# Fitting a helical minibinder to an HsdR N-terminal domain

This site posed a problem of mixed chemistry: a binder had to cover exposed aromatic and aliphatic side chains while accommodating the charges and polar backbone groups between them. The target was the type I restriction enzyme HsdR N-terminal domain-containing protein from a Flavobacteriia bacterium, possibly just one domain of it. All structures and binding changes described here were computational predictions, not experimental observations.

Target sequence: MFHKLSFPATELKLQKKEAKIQVFCLIRKKWLNLTPEEWVRQHVIAYLIRSQQIPASRIAVEKSFHYHDRKKRWDIVSYDGHGQPEILVECKAPEVPVTEETLHQISAYQHVVKARKLILTNGIDCLSFDGIRWHRGIESI

Starting binder sequence: QRSERERERYRELFQEFIQRYLFYFNQYERRRGGRDSEETERALERFTDQLIEAYEEFARRYRR

Structure prediction before any mutation:
């Protein structure tokens, strides 16, 4: 099954290792196995850097924040020029549906992280939450 | 300018190669530990080699 991602196509750096393909992550500066979710994650990272013109130095990957008695790890976090979290992204593989139930779960973290925008995407569907309403499409980022 | 236009076409064509790899990768993961796991693994390896060769050929064409 082929998925057409809603994010602009990007050039990935690939290599073969032990009969599998790996992709290089510019933010983590290491090779990772190419999985459906990693494929989506790398496209989102590229979109933030190239289309939103966010410097790579303001992006973190797999960043955790505390919420009550547990942690929530976000796939991608961007920071503003003052070092505060600005955009938080949860990535899913393309075959994983984006649902309202997942949206409600993610919105519960808004108050703890104080980010300006939360994003949930499987690479095909993209939803953002600005603290008040959810919006659709990658242009809402 | 010709290089950037060709690179953009290359990026889109290469998305198809990646998706073919991911399709077989998912099939391999679903069959893991089954009767045909060795046969599936060998098929994935052959397809992986074909995709990397194609990737390297396109990269040589547009990275030089």

The 64-residue binder presented two helices. Helix 1 lay across target F2, H3, L34 and W39, while helix 2 faced the strands carrying target L14, K16 and I21. Each candidate was made by mutating the best design so far and was compared with it.

## The hydrophobic patch and its margins

The first candidate, Y21Q, greatly reduced predicted binding. Binder Y21 had rested against target I21 and L34 and hydrogen-bonded to the I21 backbone. With glutamine, the binder could not be placed reliably. Glutamine can also form hydrogen bonds, so the ring's bulk, reach or rigidity was probably what it lacked.

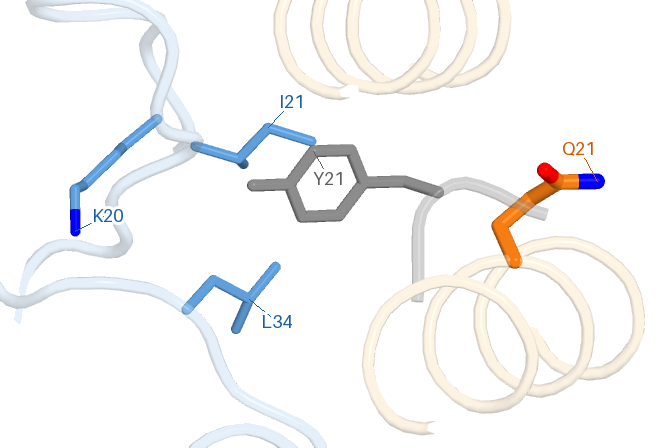
Y21Q is shown beside target K20, I21 and L34, with the old side chain gray, the new one orange and target residues blue. Each close-up shows one of several predicted models, with close polar atoms joined by dashes; a bond that most other predictions lack is treated as absent in the text.

F14V+I18L+L22H also sharply reduced predicted binding. Binder F14 had covered target L14, binder I18 had met target W39, and binder L22 had nestled among target L34, T35, P36 and W39. No dependable complex emerged. A polar histidine in that largely nonpolar patch was a plausible cause, although the mutations could not be separated.

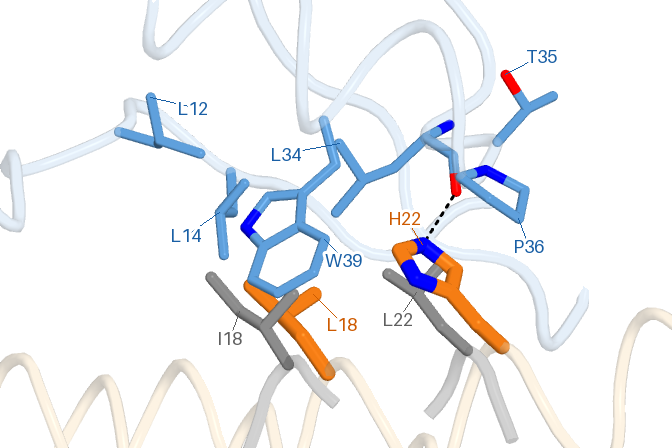
L22H and I18L are shown with target L34, T35, P36 and W39.

With Y55F, predicted binding was reduced. The tyrosine had lain against target L14 and hydrogen-bonded to its backbone, whereas phenylalanine made no lasting contact. Binder L51 and I52 also lost contacts with the target strands, suggesting that the hydroxyl helped seat helix 2 in this design.

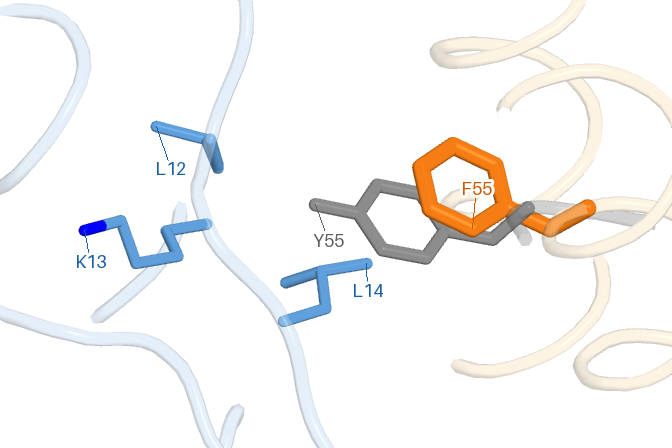
Y55F appears beside target L12, K13 and L14.

Y21I+E45P caused a large reduction in predicted binding, so the starting design remained the best so far. The candidate had no trustworthy bound arrangement. Isoleucine could not reproduce the tyrosine's hydrogen bond to target I21, and although binder E45 had no steady partner, proline there may have distorted helix 2.

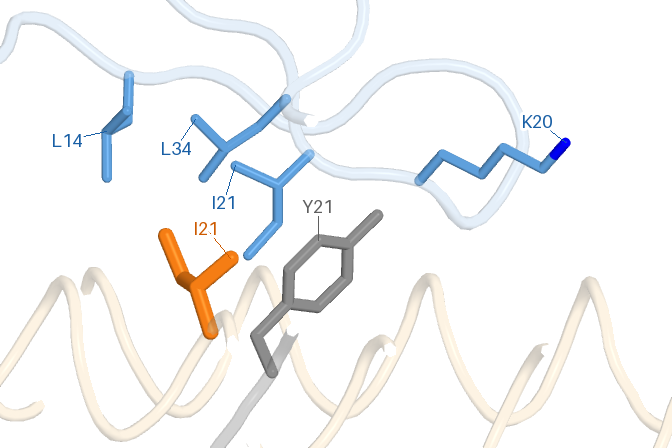
Y21I is overlaid on the earlier design's pose, near target L14, K20, I21 and L34.

E16M+F25L greatly improved predicted binding and became the best design so far. Binder E16 had made no stable contact, and methionine only grazed target F2. At binder position 25, phenylalanine's contact with target T35 gave way to leucine's with K20, whose long hydrocarbon stem can suit an aliphatic partner. These modest changes did not fully explain the gain, and neither mutation could be credited alone.

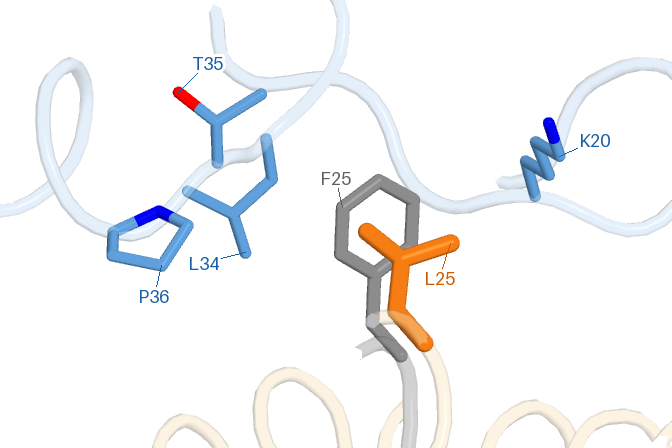
F25L is shown with target K20, L34, T35 and P36.

Adding L22F improved predicted binding, and the mutation was carried forward. Phenylalanine met the same target residues as leucine, L34, T35, P36 and W39, but its broad ring probably filled the patch more completely. Elsewhere, binder Q15, Y28 and L44 gained packing against target W39, K20 and A19 respectively, while binder F14 left target L14 and binder Q15 left target A9 and T10.

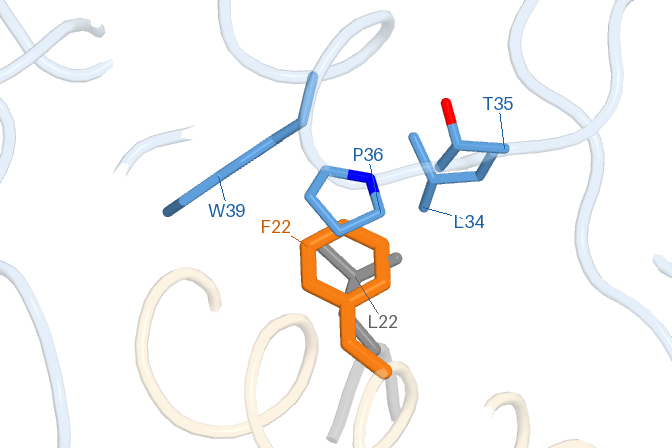
L22F is shown among target L34, T35, P36 and W39.

## The polar and charged rim

L25V+Y55D left predicted binding essentially unchanged and was not kept. Valine only brushed target K20, and aspartate gave up the tyrosine's packing on target L14 and its backbone hydrogen bond, by then made to L12. New contacts may have compensated, including binder F14 against target L14 and a hydrogen bond from binder Q15 to target H43. Tyrosine at position 55 thus appeared dispensable in this setting.

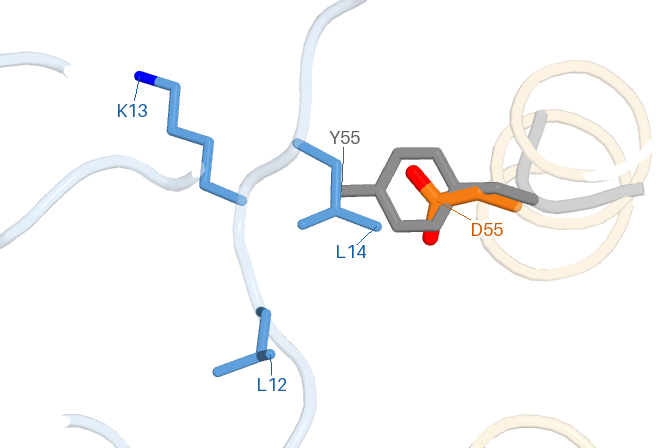
Y55D appears alongside target L12, K13 and L14.

For R11E+E29Q, predicted binding was strongly reduced. Binder R11 had formed a salt bridge with target E11, and binder E29 another with target K20. Both disappeared, leaving the new glutamate against target A9 and the glutamine without a steady partner. Charge pairing probably mattered, though the share of each bridge was unresolved.

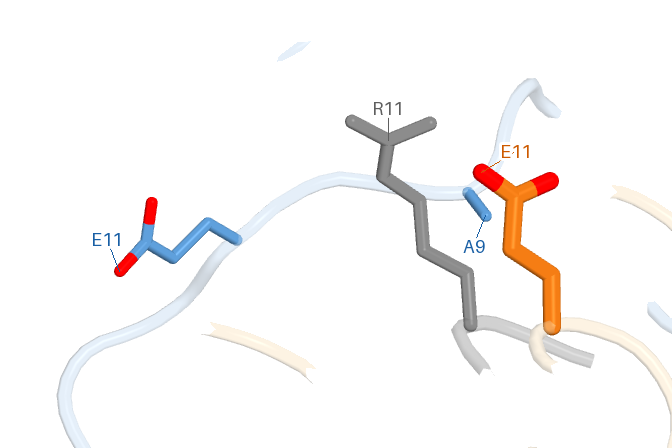
Binder R11E is shown near target A9 and E11.

Q15I+I18V greatly reduced predicted binding as well. Binder position 15 moved from target W39 to F2, while valine at position 18 stayed against W39. Binder Q19 also lost touch with that tryptophan, although binder F14 reached it. Replacing a flexible amide with a branched hydrocarbon may have disturbed the fit, but this candidate alone could not single out either mutation.

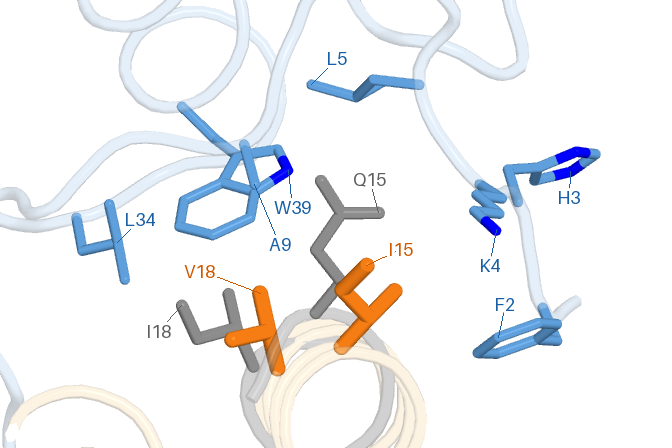
Q15I+I18V is shown with target F2, H3, L5, A9, L34 and W39.

A large reduction in predicted binding followed Q19T+E29K+Y55M. Binder Q19 had spanned target F2, H3 and W39 and hydrogen-bonded to the H3 backbone, but threonine reached only F2. E29K removed the salt bridge to target K20, and methionine at binder position 55 lost the bond to target L12 and scarcely met L14. Any of these losses could have contributed.

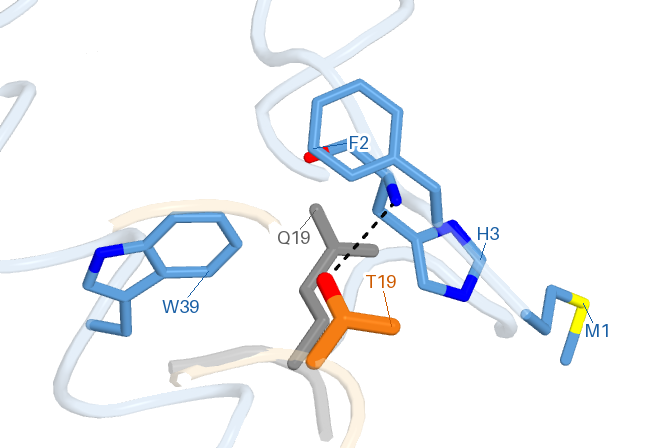
Q19T appears beside target M1, F2, H3 and W39.

## The aromatic pair on helix 1

F22Y sharply reduced predicted binding. Phenylalanine had fitted against target L34, T35, P36 and W39, yet one added hydroxyl left no reliable model of the complex. The patch probably lacked either room for that group or a partner to repay the cost of removing it from water.

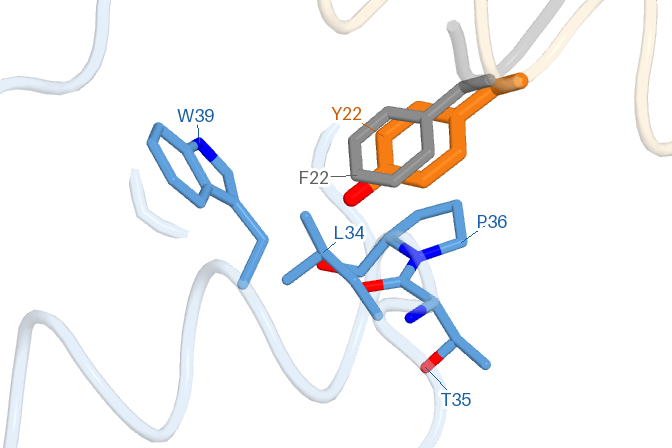
F22Y is shown among target L34, T35, P36 and W39.

With F22R+F58S, predicted binding was again greatly reduced, and the binder's placement became uncertain. Arginine brought a charge to the position facing the nonpolar patch, while serine removed the ring that had leaned on target E11. The result fitted a preference for hydrocarbon at binder position 22, without isolating it.

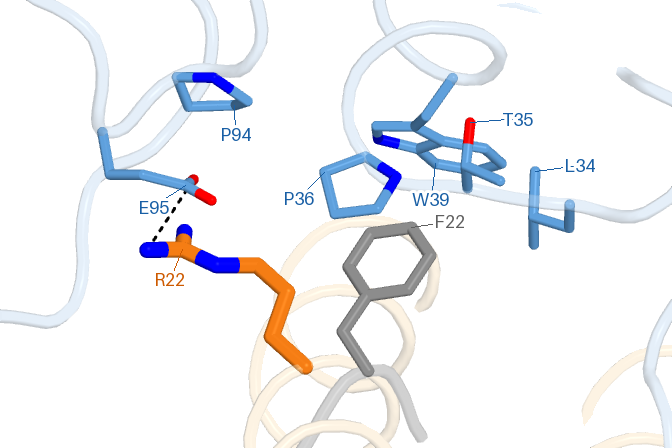
F22R is shown with target L34, T35, P36, W39, P94 and E95.

Y21P+E41D strongly reduced predicted binding and yielded no credible bound structure. Binder Y21 had contacted target K20, I21 and L34, whereas binder E41 had only skimmed target A19. Proline was the likelier cause, since it removed both the ring and its hydrogen bond and could have kinked helix 1.

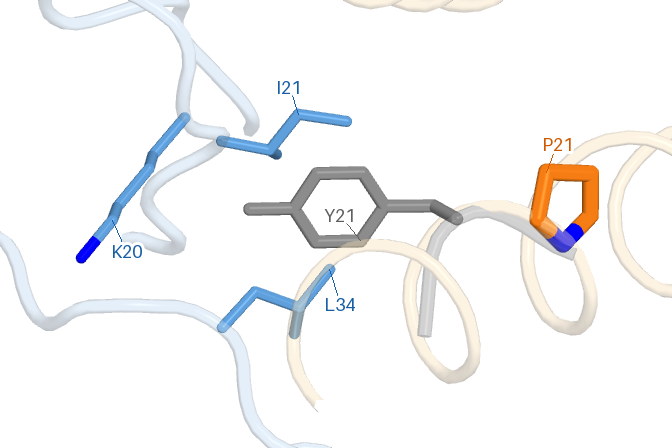
Y21P is overlaid on the earlier design's pose, beside target K20, I21 and L34.

## The target's loops and N terminus

After I18V+R35A+T48S, predicted binding was about unchanged, and the mutations were not retained. Valine still met target W39, and binder position 35 had no steady contact before or after. Serine lost threonine's packing on target A19 but kept the hydrogen bond to its backbone and the contacts with K16 and I21. The tolerance of I18V here pointed toward Q15I as the likelier problem in their earlier pairing.

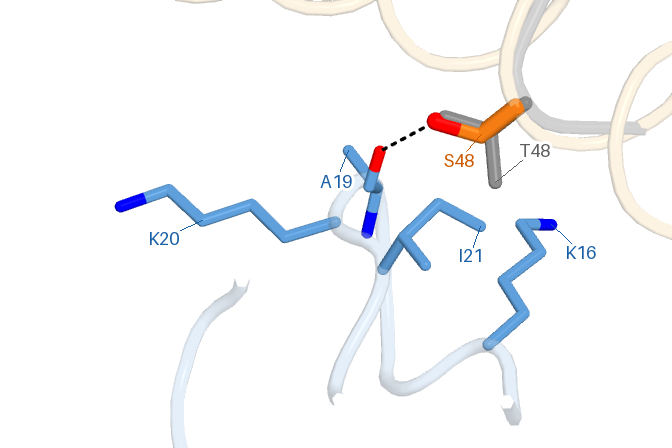
T48S appears with target K16, A19, K20 and I21.

Q19A+F58R greatly reduced predicted binding. Alanine touched target F2 but lost H3, its backbone hydrogen bond and W39, much as threonine had. Arginine at binder position 58 barely reached target E11 despite their opposite charges, so the phenylalanine's packing was lost with no salt bridge in return.

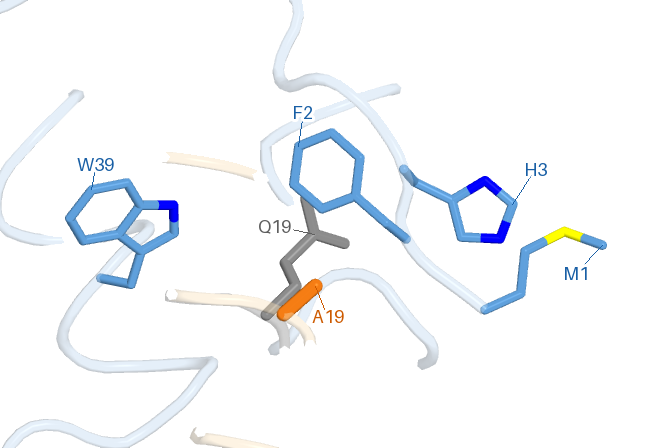
Q19A is shown beside target M1, F2, H3 and W39.

On its own, Q19Y produced a large reduction in predicted binding. Tyrosine preserved the contacts with target F2 and H3, including the backbone hydrogen bond, but not the packing against W39. The hydrogen bond was apparently insufficient, and glutamine's slender shape may have let it satisfy the backbone and meet the tryptophan together.

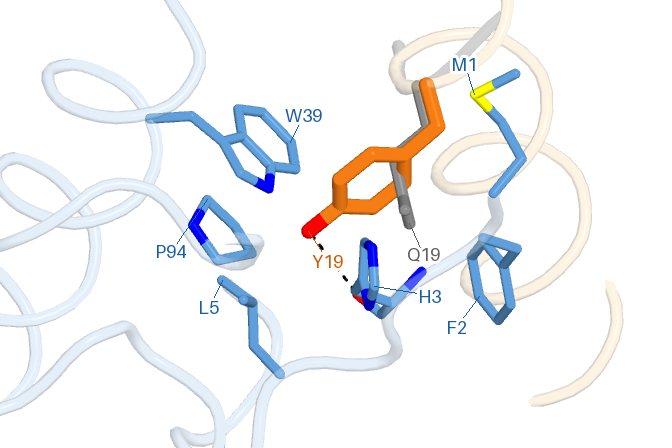
Q19Y is shown with target F2, H3, L5 and W39.

## Helix 2 and the target strands

For Y21S+E45S, predicted binding was sharply reduced, and no reliable pose was found. Serine was much smaller than the tyrosine that had covered target I21, and at binder position 45 it could not preserve the salt bridge that glutamate had by then formed with target K16. The earlier replacements of Y21 made its loss the stronger suspect.

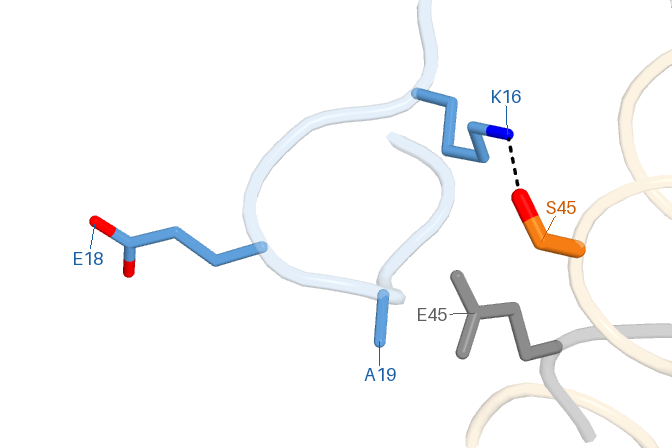
E45S appears near target K16, E18 and A19.

T40K+L51Y+A59S improved predicted binding and became the best design so far. Of these binder positions, only 51 had a steady contact, with target I21 both before and after. Binder Q15 gained packing on target L5 and A9 and a hydrogen bond to H43, while binder Y21 lost target L34. The larger ring may have adjusted how the helices sat, although indirect effects of T40K or A59S remained possible.

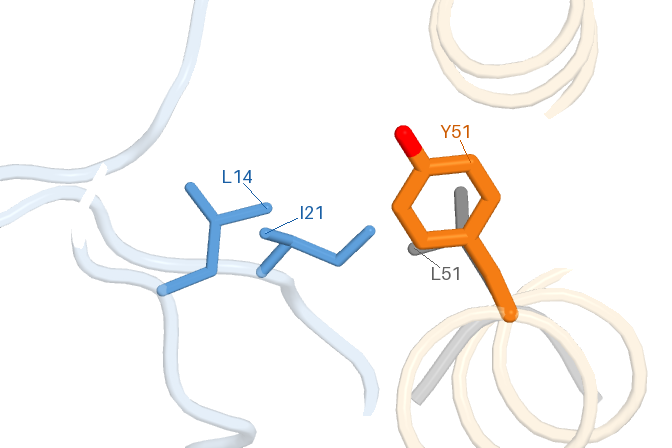
L51Y is shown beside target L14 and I21.

D36E+E45S left predicted binding effectively unchanged and was not adopted. Binder position 36 had no lasting target contact with either side chain. Serine at position 45 stayed against target A19 and replaced the salt bridge to K16 with a hydrogen bond. That exchange seemed tolerable, which further implicated Y21S in the earlier Y21S+E45S result.

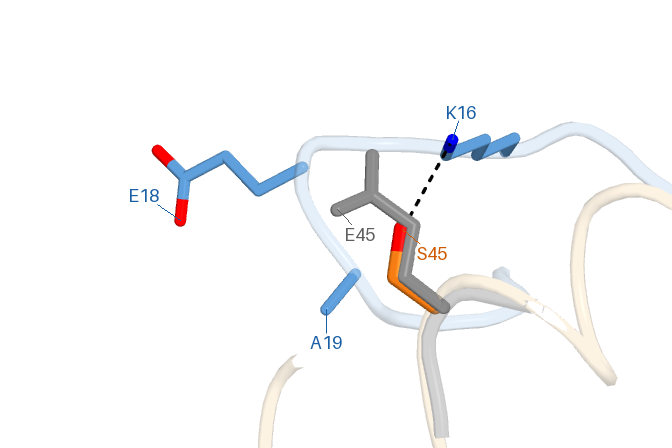
E45S is shown alongside target K16, E18 and A19.

## The whole interface

The best design overall carried E16M+L22F+F25L+T40K+L51Y+A59S. Its predicted binding was greatly improved over the start, and its interface was modelled with confidence.

Final binder sequence: QRSERERERYRELFQMFIQRYFFYLNQYERRRGGRDSEEKERALERFTDQYIEAYEEFSRRYRR

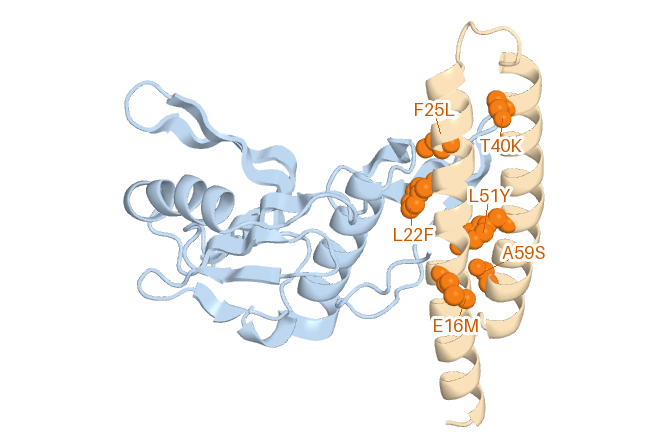
The final complex is shown with the target pale blue, the binder pale orange and the side chains that differ from the start as orange spheres.

The predictions favored an interface built around three binder residues on helix 1. Q19 bonded to the backbone of target H3 while touching W39, Y21 combined ring packing with a hydrogen bond to the backbone of target I21, and F22 covered target L34, T35, P36 and W39. Position 22 appeared to need a nonpolar side chain, with phenylalanine preferred to leucine.

Around this core, the predictions favored keeping binder Q15 near target W39 and H43, and binder R11 and E29 opposite target E11 and K20, although that evidence came from combined mutations. Binder M16 with L25, and Y51 with K40 and S59, were likewise favored only as sets. Smaller side chains were tolerated at binder positions 18, 45 and 48 when they kept nonpolar packing or a hydrogen bond, while the value of Y55 seemed to depend on its surroundings. The predictions argued against replacing Q19 or Y21, adding polarity or charge at position 22, or removing the salt bridges of R11 and E29 together, and they gave no support to proline within either helix.